# Substitutions in a nanobody designed against ribosomal protein bS6

The starting design is a 118-residue nanobody with no reliably predicted position on its target, the small ribosomal subunit protein bS6. All structures and binding outcomes here are computational estimates, and none has been measured.

Target sequence: MKYYEIVLMIHPDKSDKVKVFISNYNRFIVEKKGKVHRTEDWGRRQLAYPIKKLQKAHYILMNIELSSNYIHEVRKKIQFDNFIIRHLIMCTTKNNITPSIMMNAVKEQQQEKRLSPVTNRSLVS

Starting nanobody: QVKLEESGGGLVQAGGSLRLSCAASGRTGIIYYMGWFRQTPGKERELVAAIRWRGGDTHYADSVKGRFTISRDNAKSTVYLQMNSLKPEDTAVYYCAALILMSEYLYWGPGTQVTVSS

Predicted starting complex, target first:
Amino acid sequence: MKYYEIVLMIHPDKSDKVKVFISNYNRFIVEKKGKVHRTEDWGRRQLAYPIKKLQKAHYILMNIELSSNYIHEVRKKIQFDNFIIRHLIMCTTKNNITPSIMMNAVKEQQQEKRLSPVTNRSLVS
Amino acid sequence: QVKLEESGGGLVQAGGSLRLSCAASGRTGIIYYMGWFRQTPGKERELVAAIRWRGGDTHYADSVKGRFTISRDNAKSTVYLQMNSLKPEDTAVYYCAALILMSEYLYWGPGTQVTVSS
């Protein structure tokens, strides 16, 4: 069992569907013998830069516990969801996710390449 | 672009206190985490303290637990590091760092020198 933090950016026109959306993902994770430890609805937020002409997105954060065998299925469900414009999945430690995330960001920037930002989801593992 | 600027560094005697501040400005987007790293010459940057912007969960390096406190003011987009009971081994350049949600990397301040004399 591993711990994951998932951030979802949902098309702002679908904010009214967020509760159903969260319920569906909760059930999917439980069906895979996972646990949903925390869900945060951040609402619609201004984007730092436009994404495909969108100025806002509806943000959801989830902290889950799931076998690493099943995280790919969660990723696939997210990838096929027409409502999700972007996502981030980060593997975290059970005790505290904050240091893992910050230290992973440092490692991914890598000392020799810090002048060129790395565009990817490398913070997720 | 987000811009980070530290203040509050300086010279202090062992046992003393300093308070560092770091303000985020510019087009910040959604701040996900902020924190403080420190670096001495010839060594890699070490995470000192971090705070999850939403919810306020904190983390501290073992070497500073009980002596340092991280906090934030969401309205000012500012993170603070209260450093108490300072030791000569705390001498370093302290860097503010911010992780912006969906960004590729940490944003860094220019750093502020903290020097603790014995």
């Amino acid at each position: 069992m591993k711990y994951y933090e998932i951030v979802l950016m949902i098309h702002p026109d679908k904010s009214d569907k967020v509760k159903v959306f969260i319920s569906n993902y909760n059930r999917f994770i439980v069906e895979k013998k996972g646990k949903v430890h925390r869900t945060e609805d951040w609402g619609r937020r201004q984007l730092a830069y436009p994404i495909k002409k969108l100025q806002k997105a509806h943000y959801i954060l989830m902290n889950i516990e799931l076998s690493s065998n099943y995280i790919h299925e969660v990723r696939k469900k997210i990838q096929f969801d027409n409502f999700i414009i972007r996502h981030l999945i980060m593997c975290t430690t059970k005790n505290n996710i904050t240091p893992s995330i910050m230290m992973n960001a440092v490692k991914e920037q890598q000392q020799e390449k810090r002048l060129s930002p790395v565009t990817n989801r490398s913070l997720v593992s | 672009q987000v811009k980070l600027e530290e203040s509050g560094g300086g010279l202090v005697q062992a046992g003393g206190s300093l308070r560092l501040s770091c303000a985020a400005s510019g087009r910040t987007g959604i701040i996900y985490y902020m924190g403080w790293f420190r670096q001495t010459p010839g060594k890699e940057r070490e995470l000192v303290a971090a705070i999850r912007w939403r919810g306020g969960d904190t983390h501290y390096a073992d070497s500073v637990k009980g002596r340092f406190t991280i906090s934030r003011d969401n309205a000012k987009s500012t993170v603070y590091l209260q450093m108490n009971s300072l030791k000569p081994e705390d001498t370093a350049v302290y860097y503010c760092a911010a992780l912006i949600l969906m960004s590729e990397y940490l944003y860094w301040g220019p750093g502020t020198q903290v020097t603790v004399s014995s």

Each variant is compared with the template, the best design up to that point. Substitutions are always in the binder, whose variable loops are CDR1, CDR2 and CDR3. Residues are numbered sequentially along each chain, with no antibody numbering scheme.

1. What comes of threonine in place of Ile30 in CDR1, with glycine in place of Ala50 in CDR2? The pair is expected to make little difference. Both residues become smaller and less hydrophobic, but neither design settles into a dependable pose, so there are no contacts to compare. The template stays.

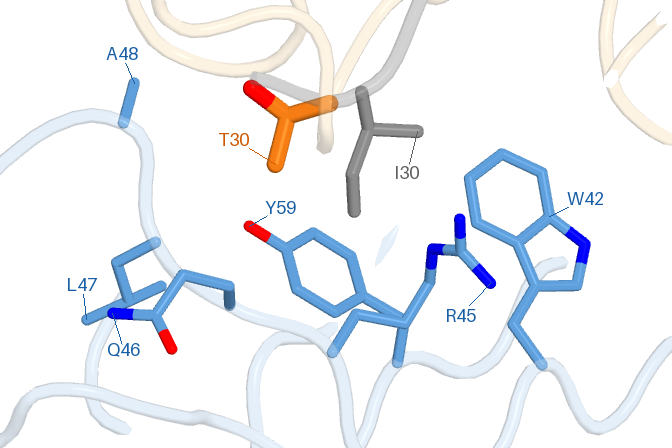
Threonine in place of Ile30 near target Trp42, Arg45 and Tyr59, with the old side chain gray, the new one orange and target residues blue. Throughout, dashed lines are the polar contacts of just the one model drawn; the description keeps to bonds found in a majority of the models.

2. How does the binder fare with methionine in place of Ile30 and threonine in place of Arg52 in CDR2? These substitutions are expected to hurt. One makes a hydrophobic side chain more flexible and the other removes a positive charge. With the pose still uncertain, contacts cannot explain the loss, and the starting design remains the template.

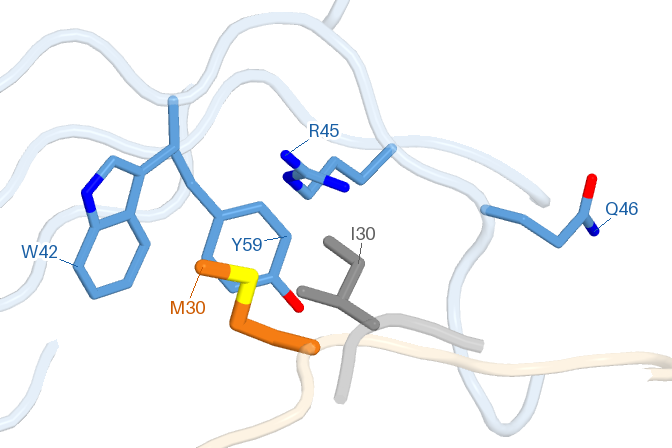
Methionine in place of Ile30, with target Trp42, Arg45, Gln46 and Tyr59.

3. What does leucine in place of Glu104 do in CDR3? It is expected to help. The previously unplaced binder now has a credible pose, with Leu104 resting against Leu88 on a target strand. Swapping a charge for a hydrophobic group may favor this docking. The variant becomes the template.

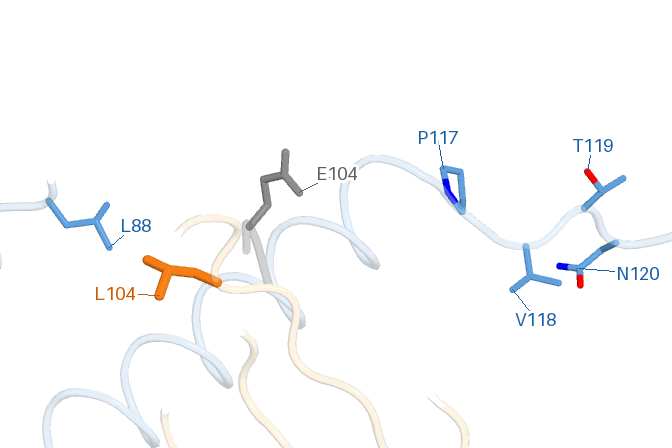
Leucine in place of Glu104, with target Leu88 and residues Pro117 to Asn120.

4. What follows from valine in place of Tyr33 in CDR1 and asparagine in place of Ala50? Together they are expected to hurt badly. In the template, Tyr33 lies against Thr98, Ile101 and Met102 of a target helix, while Ala50 grazes Thr98 and Met102. The variant has no dependable pose and is dropped. Valine may be too short to replace the ring, though the polar asparagine could also contribute.

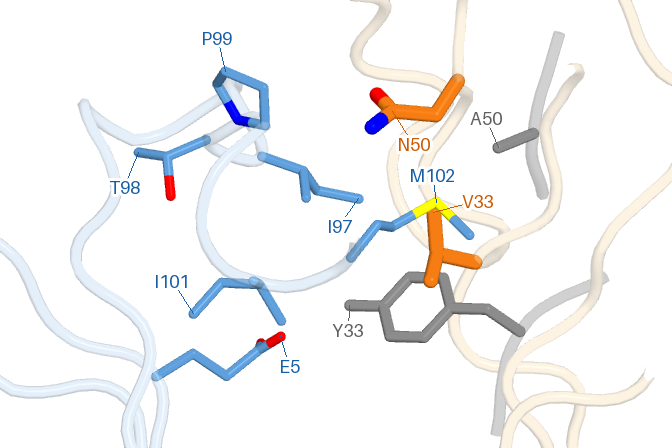
Valine in place of Tyr33 and asparagine in place of Ala50, with target residues including Thr98, Ile101 and Met102.

5. What about phenylalanine in place of Tyr32 in CDR1, plus glutamate in place of Asp57 in CDR2? This variant is expected to hurt binding, and it is set aside. Tyr32 had hydrogen-bonded to target Glu5 and touched target Met90 and Ile101, while Asp57 formed a salt bridge with target Arg38. Now the pose is uncertain. Phenylalanine lacks the bonding hydroxyl and glutamate holds its charge farther out, so either could be responsible.

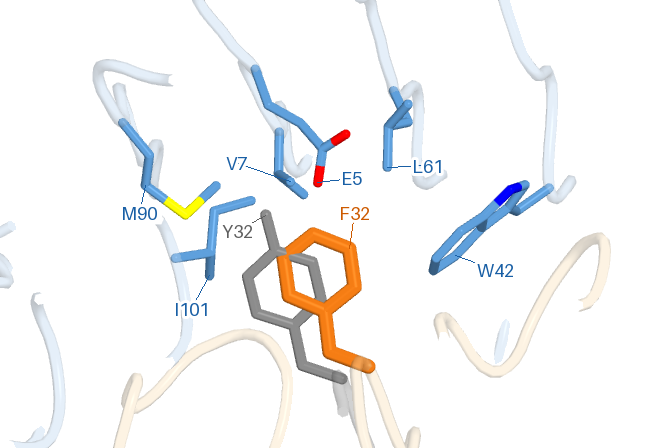
Phenylalanine in place of Tyr32, with target residues including Glu5, Met90 and Ile101.

6. What is the effect of isoleucine in place of Arg54 in CDR2 and phenylalanine in place of Met102 in CDR3? They are expected to help greatly. Arg54 touched target Trp42 but brought its positive charge close to target Arg45; the neutral isoleucine nestles against both. Phe102 takes over most of methionine's site, meeting target Met9, Tyr59, Arg86, His87 and Leu88. Relief of repulsion and a rigid ring in a partly hydrophobic site are both plausible reasons, and their shares cannot be separated. Both substitutions enter the template.

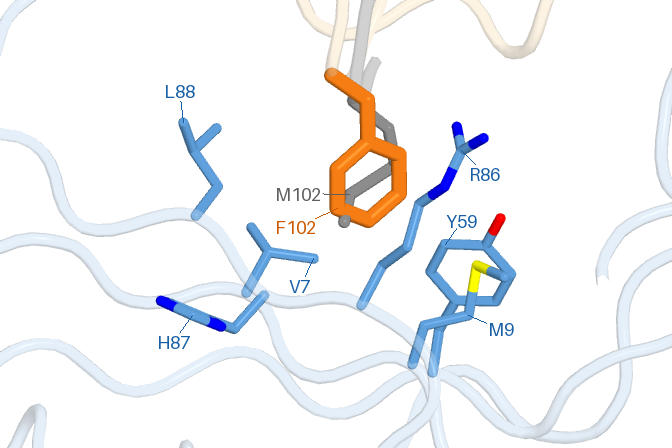
Phenylalanine in place of the binder's Met102, with target Val7, Met9, Tyr59, Arg86, His87 and Leu88.

7. How does histidine in place of Ser103 in CDR3 compare? No appreciable change in binding is expected. Serine only brushed target Arg121, and histidine finds no lasting partner. The binder's Tyr105 gains target Pro117, while its Leu104 leaves target Leu88 and Met90. Position 103 appears peripheral, and the template keeps serine.

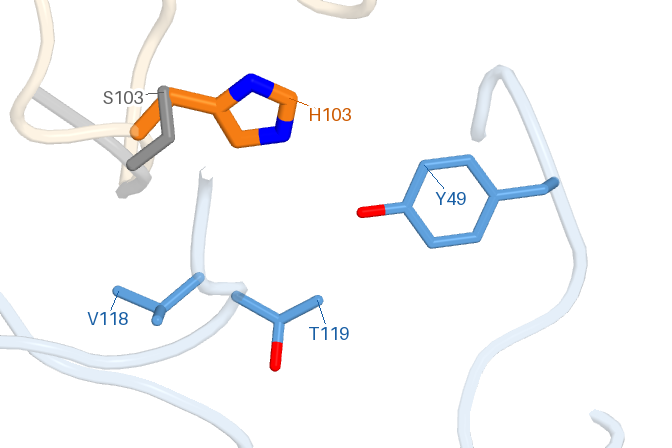
Histidine in place of Ser103, with target Tyr49, Val118 and Thr119.

8. What happens with asparagine in place of Tyr33? It is expected to hurt severely. In this template, tyrosine hydrogen-bonds to target Glu5 as well as covering target Thr98, Ile101 and Met102. Asparagine loses the bond and scarcely reaches the helix. The pose shifts, and the binder's Tyr32 parts from target Leu88. This lone substitution suggests that position 33 needs the ring's reach and surface, so Tyr33 stays.

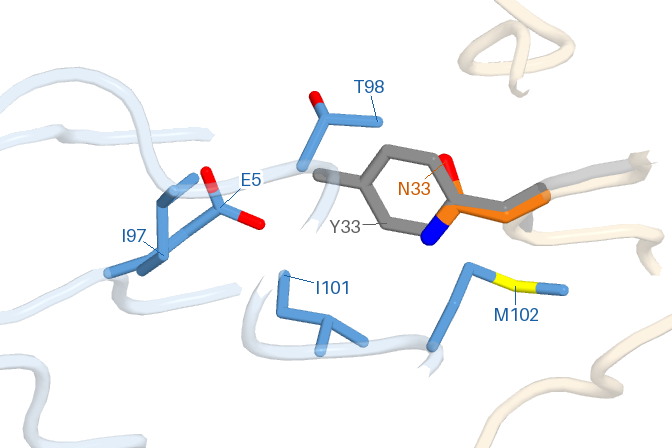
Asparagine in place of Tyr33, with target Glu5, Ile97, Thr98, Ile101 and Met102.

9. Where does glycine in place of Ile54 leave the design? The substitution is expected to hurt and is not kept. Isoleucine fitted against target Trp42 and Arg45, which glycine only skims, although the binder's Arg52 now reaches Trp42. Since both residues are neutral, isoleucine probably contributes useful packing beyond simply avoiding a positive charge.

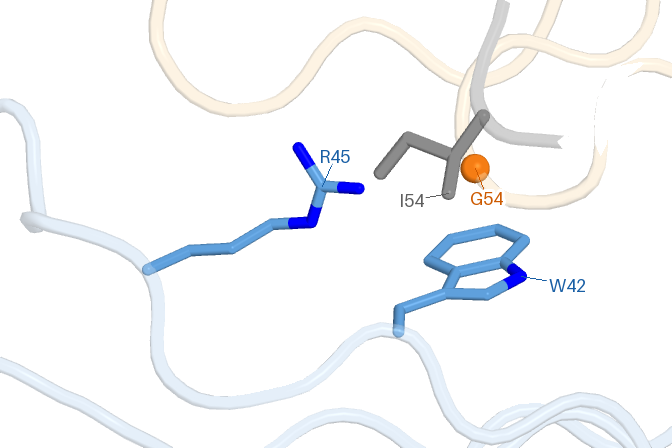
Glycine in place of Ile54, with target Trp42 and Arg45.

10. What results from histidine in place of Gly35 in CDR1 and histidine in place of Leu106 in CDR3? The combination is expected to hurt a great deal. Gly35 sat just within reach of target Met102. Leu106 lay along target Ala105, Val106 and Gln109, with a backbone hydrogen bond to Gln109. The variant docks differently, with His35 against target Met90 and His106 lacking any stable contact. Crowding at 35 or lost hydrophobic packing at 106 could explain this, and neither substitution is retained.

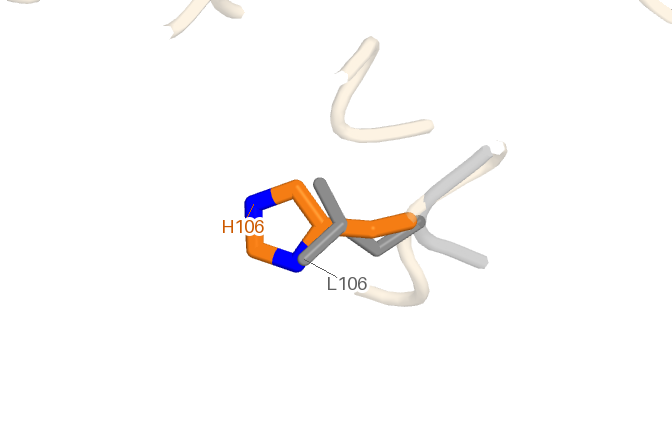
Histidine in place of Leu106, with the old binder laid onto the new pose and no target residue close enough to draw.

11. How do asparagine in place of Tyr33 and arginine in place of Leu99 in CDR3 act together? They are expected to hurt heavily. Tyr33's hold on target Glu5 and the helix is gone, as is Leu99's contact with target Ala105, and no reliable pose remains. Asn33 was already very damaging alone, so little can be concluded about arginine. The template is unchanged.

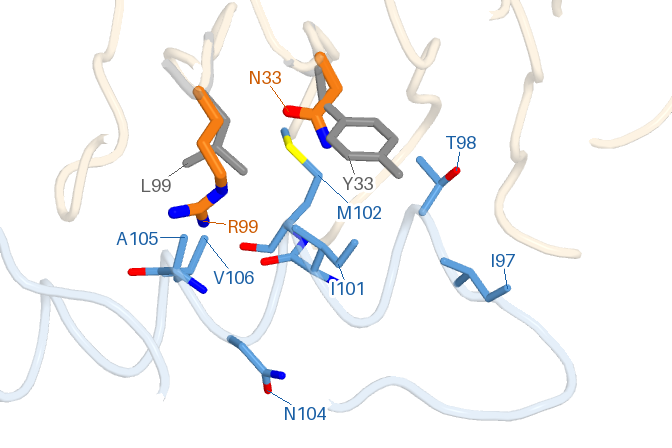
Asparagine in place of Tyr33 and arginine in place of Leu99, laid onto the earlier design's pose, with target residues including Thr98, Ile101, Met102 and Ala105.

12. What does tryptophan in place of Tyr32 bring? It is expected to hurt sharply. Like tyrosine, it hydrogen-bonds to target Glu5 and touches target Val7, Leu88 and Ile101, but it trades target Trp42 for Met90. The binder's Leu104 also loses target Leu88 and Met90, though that carried no evident cost in variant 7. The larger ring may fit poorly, but the contacts do not account for so large a drop. Tyr32 stays.

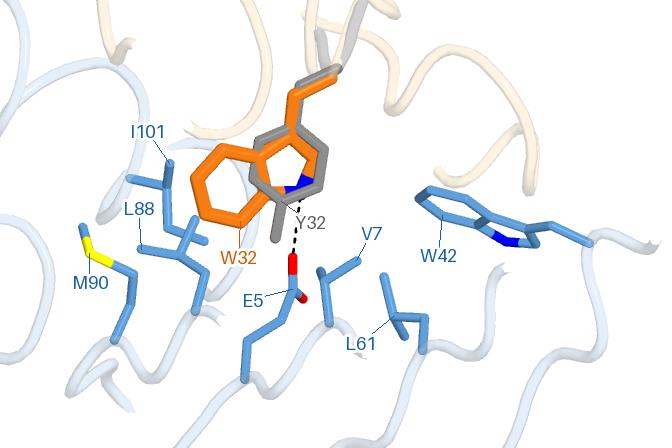
Tryptophan in place of Tyr32, with target residues including Glu5, Val7, Trp42, Leu88 and Met90.

13. What is the result of glutamate in place of Leu104? Restoring the starting residue is expected to help. Leucine touched target Leu88 and Met90, whereas glutamate has no persistent partner, so contacts do not explain the gain. Compared with variant 3, this suggests that the preference at 104 depends on the rest of the binder, which now carries Ile54 and Phe102. This variant becomes the template.

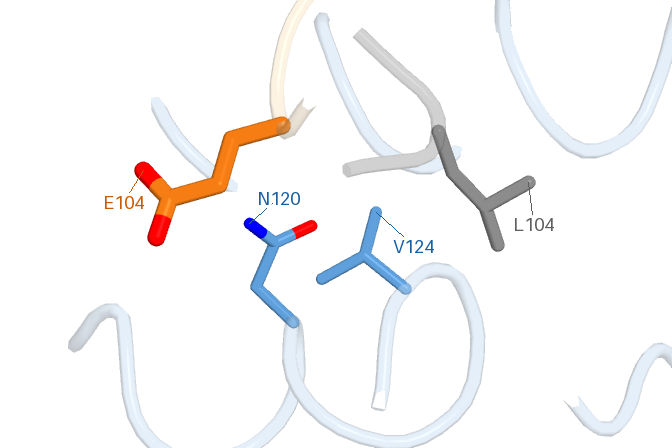
Glutamate in place of Leu104, with the old binder laid onto the new pose and target Asn120 and Val124 drawn.

14. What changes with glycine in place of His59 in CDR2 and leucine in place of Ala97 in CDR3? The pair is expected to help. Glycine gives up most of histidine's contact with target Thr98 and Pro99, while leucine presses against target Met102, which alanine hardly reached. The binder's Ala50 and Leu99 also close in on that methionine, although some contacts elsewhere lapse, including Leu106's backbone hydrogen bond to target Gln109. A snugger hydrophobic enclosure of the methionine may be the reason, but neither substitution is tested alone. Both are carried forward.

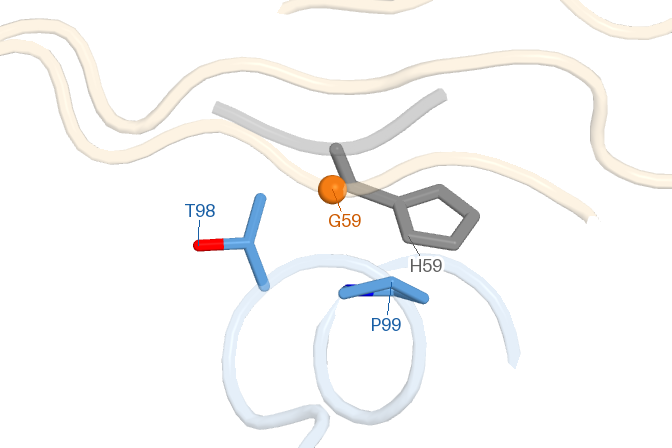
Glycine in place of His59, with target Thr98 and Pro99.

15. What does serine in place of Gly29 do in CDR1? Binding is expected to stay much the same. Either residue makes only glancing contact with Ala48 in a target loop, suggesting room for a small side chain at this edge. The binder's Tyr32 loses target Trp42 without evident cost. The template keeps glycine.

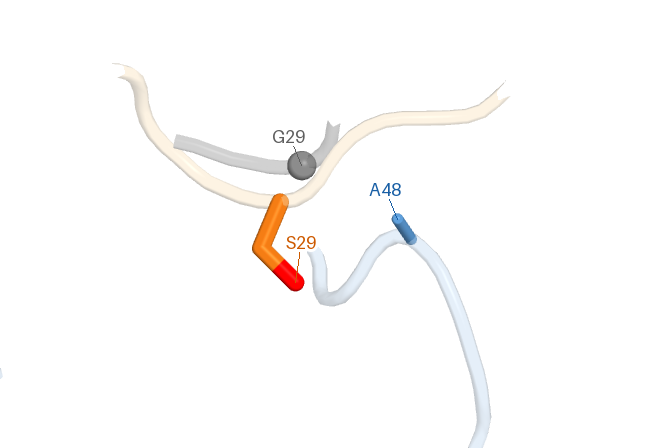
Serine in place of Gly29, with target Ala48.

The best design overall is variant 14, which has a confidently modelled interface and is predicted to bind far better than the start. It differs from the start at Ile54, Gly59, Leu97 and Phe102.

Final nanobody: QVKLEESGGGLVQAGGSLRLSCAASGRTGIIYYMGWFRQTPGKERELVAAIRWIGGDTGYADSVKGRFTISRDNAKSTVYLQMNSLKPEDTAVYYCLALILFSEYLYWGPGTQVTVSS

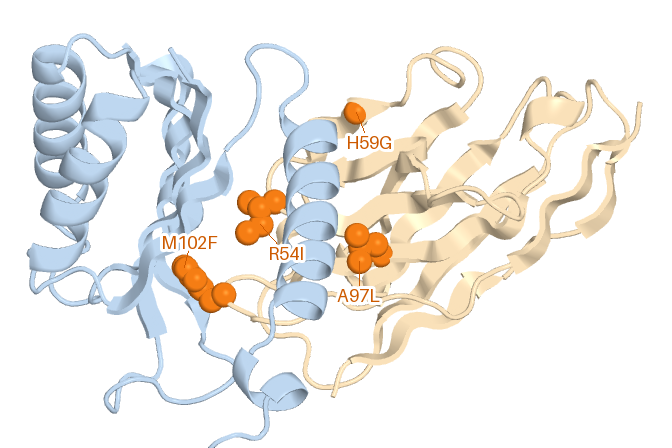
The whole final complex, with the target pale blue, the binder pale orange and side chains that differ from the start as orange spheres.

For this target, the predictions favor a binder that covers both the strands and the neighboring helix. Tyrosines at binder positions 32 and 33 each hydrogen-bond to target Glu5, with the first lying on the strands and the second on the helix. Hydrophobic side chains suit the rest of the strand surface: the binder's Phe102 sits among target Val7, Met9, Tyr59, His87 and Leu88, and its Ile54 meets target Trp42.

On the helix, the models favor nonpolar packing. The binder's Phe37, Ala50, Leu97 and Leu99 surround target Met102, while its Leu106 and Trp108 cover target Val106. Charged groups pair up beside this core, binder Arg52 with target Glu40 and binder Asp57 with target Arg38, although each also lies near a like charge and neither is tested alone.

The predictions argue against a short side chain at binder position 33, tryptophan at 32 and glycine at 54. Less certainly, because the evidence comes from paired substitutions, they discourage a positive charge near target Arg45 and histidines at binder positions 35 and 106. Binder positions 29 and 103 tolerate the substitutions tried, while the preferred residue at 104 appears to depend on the rest of the design.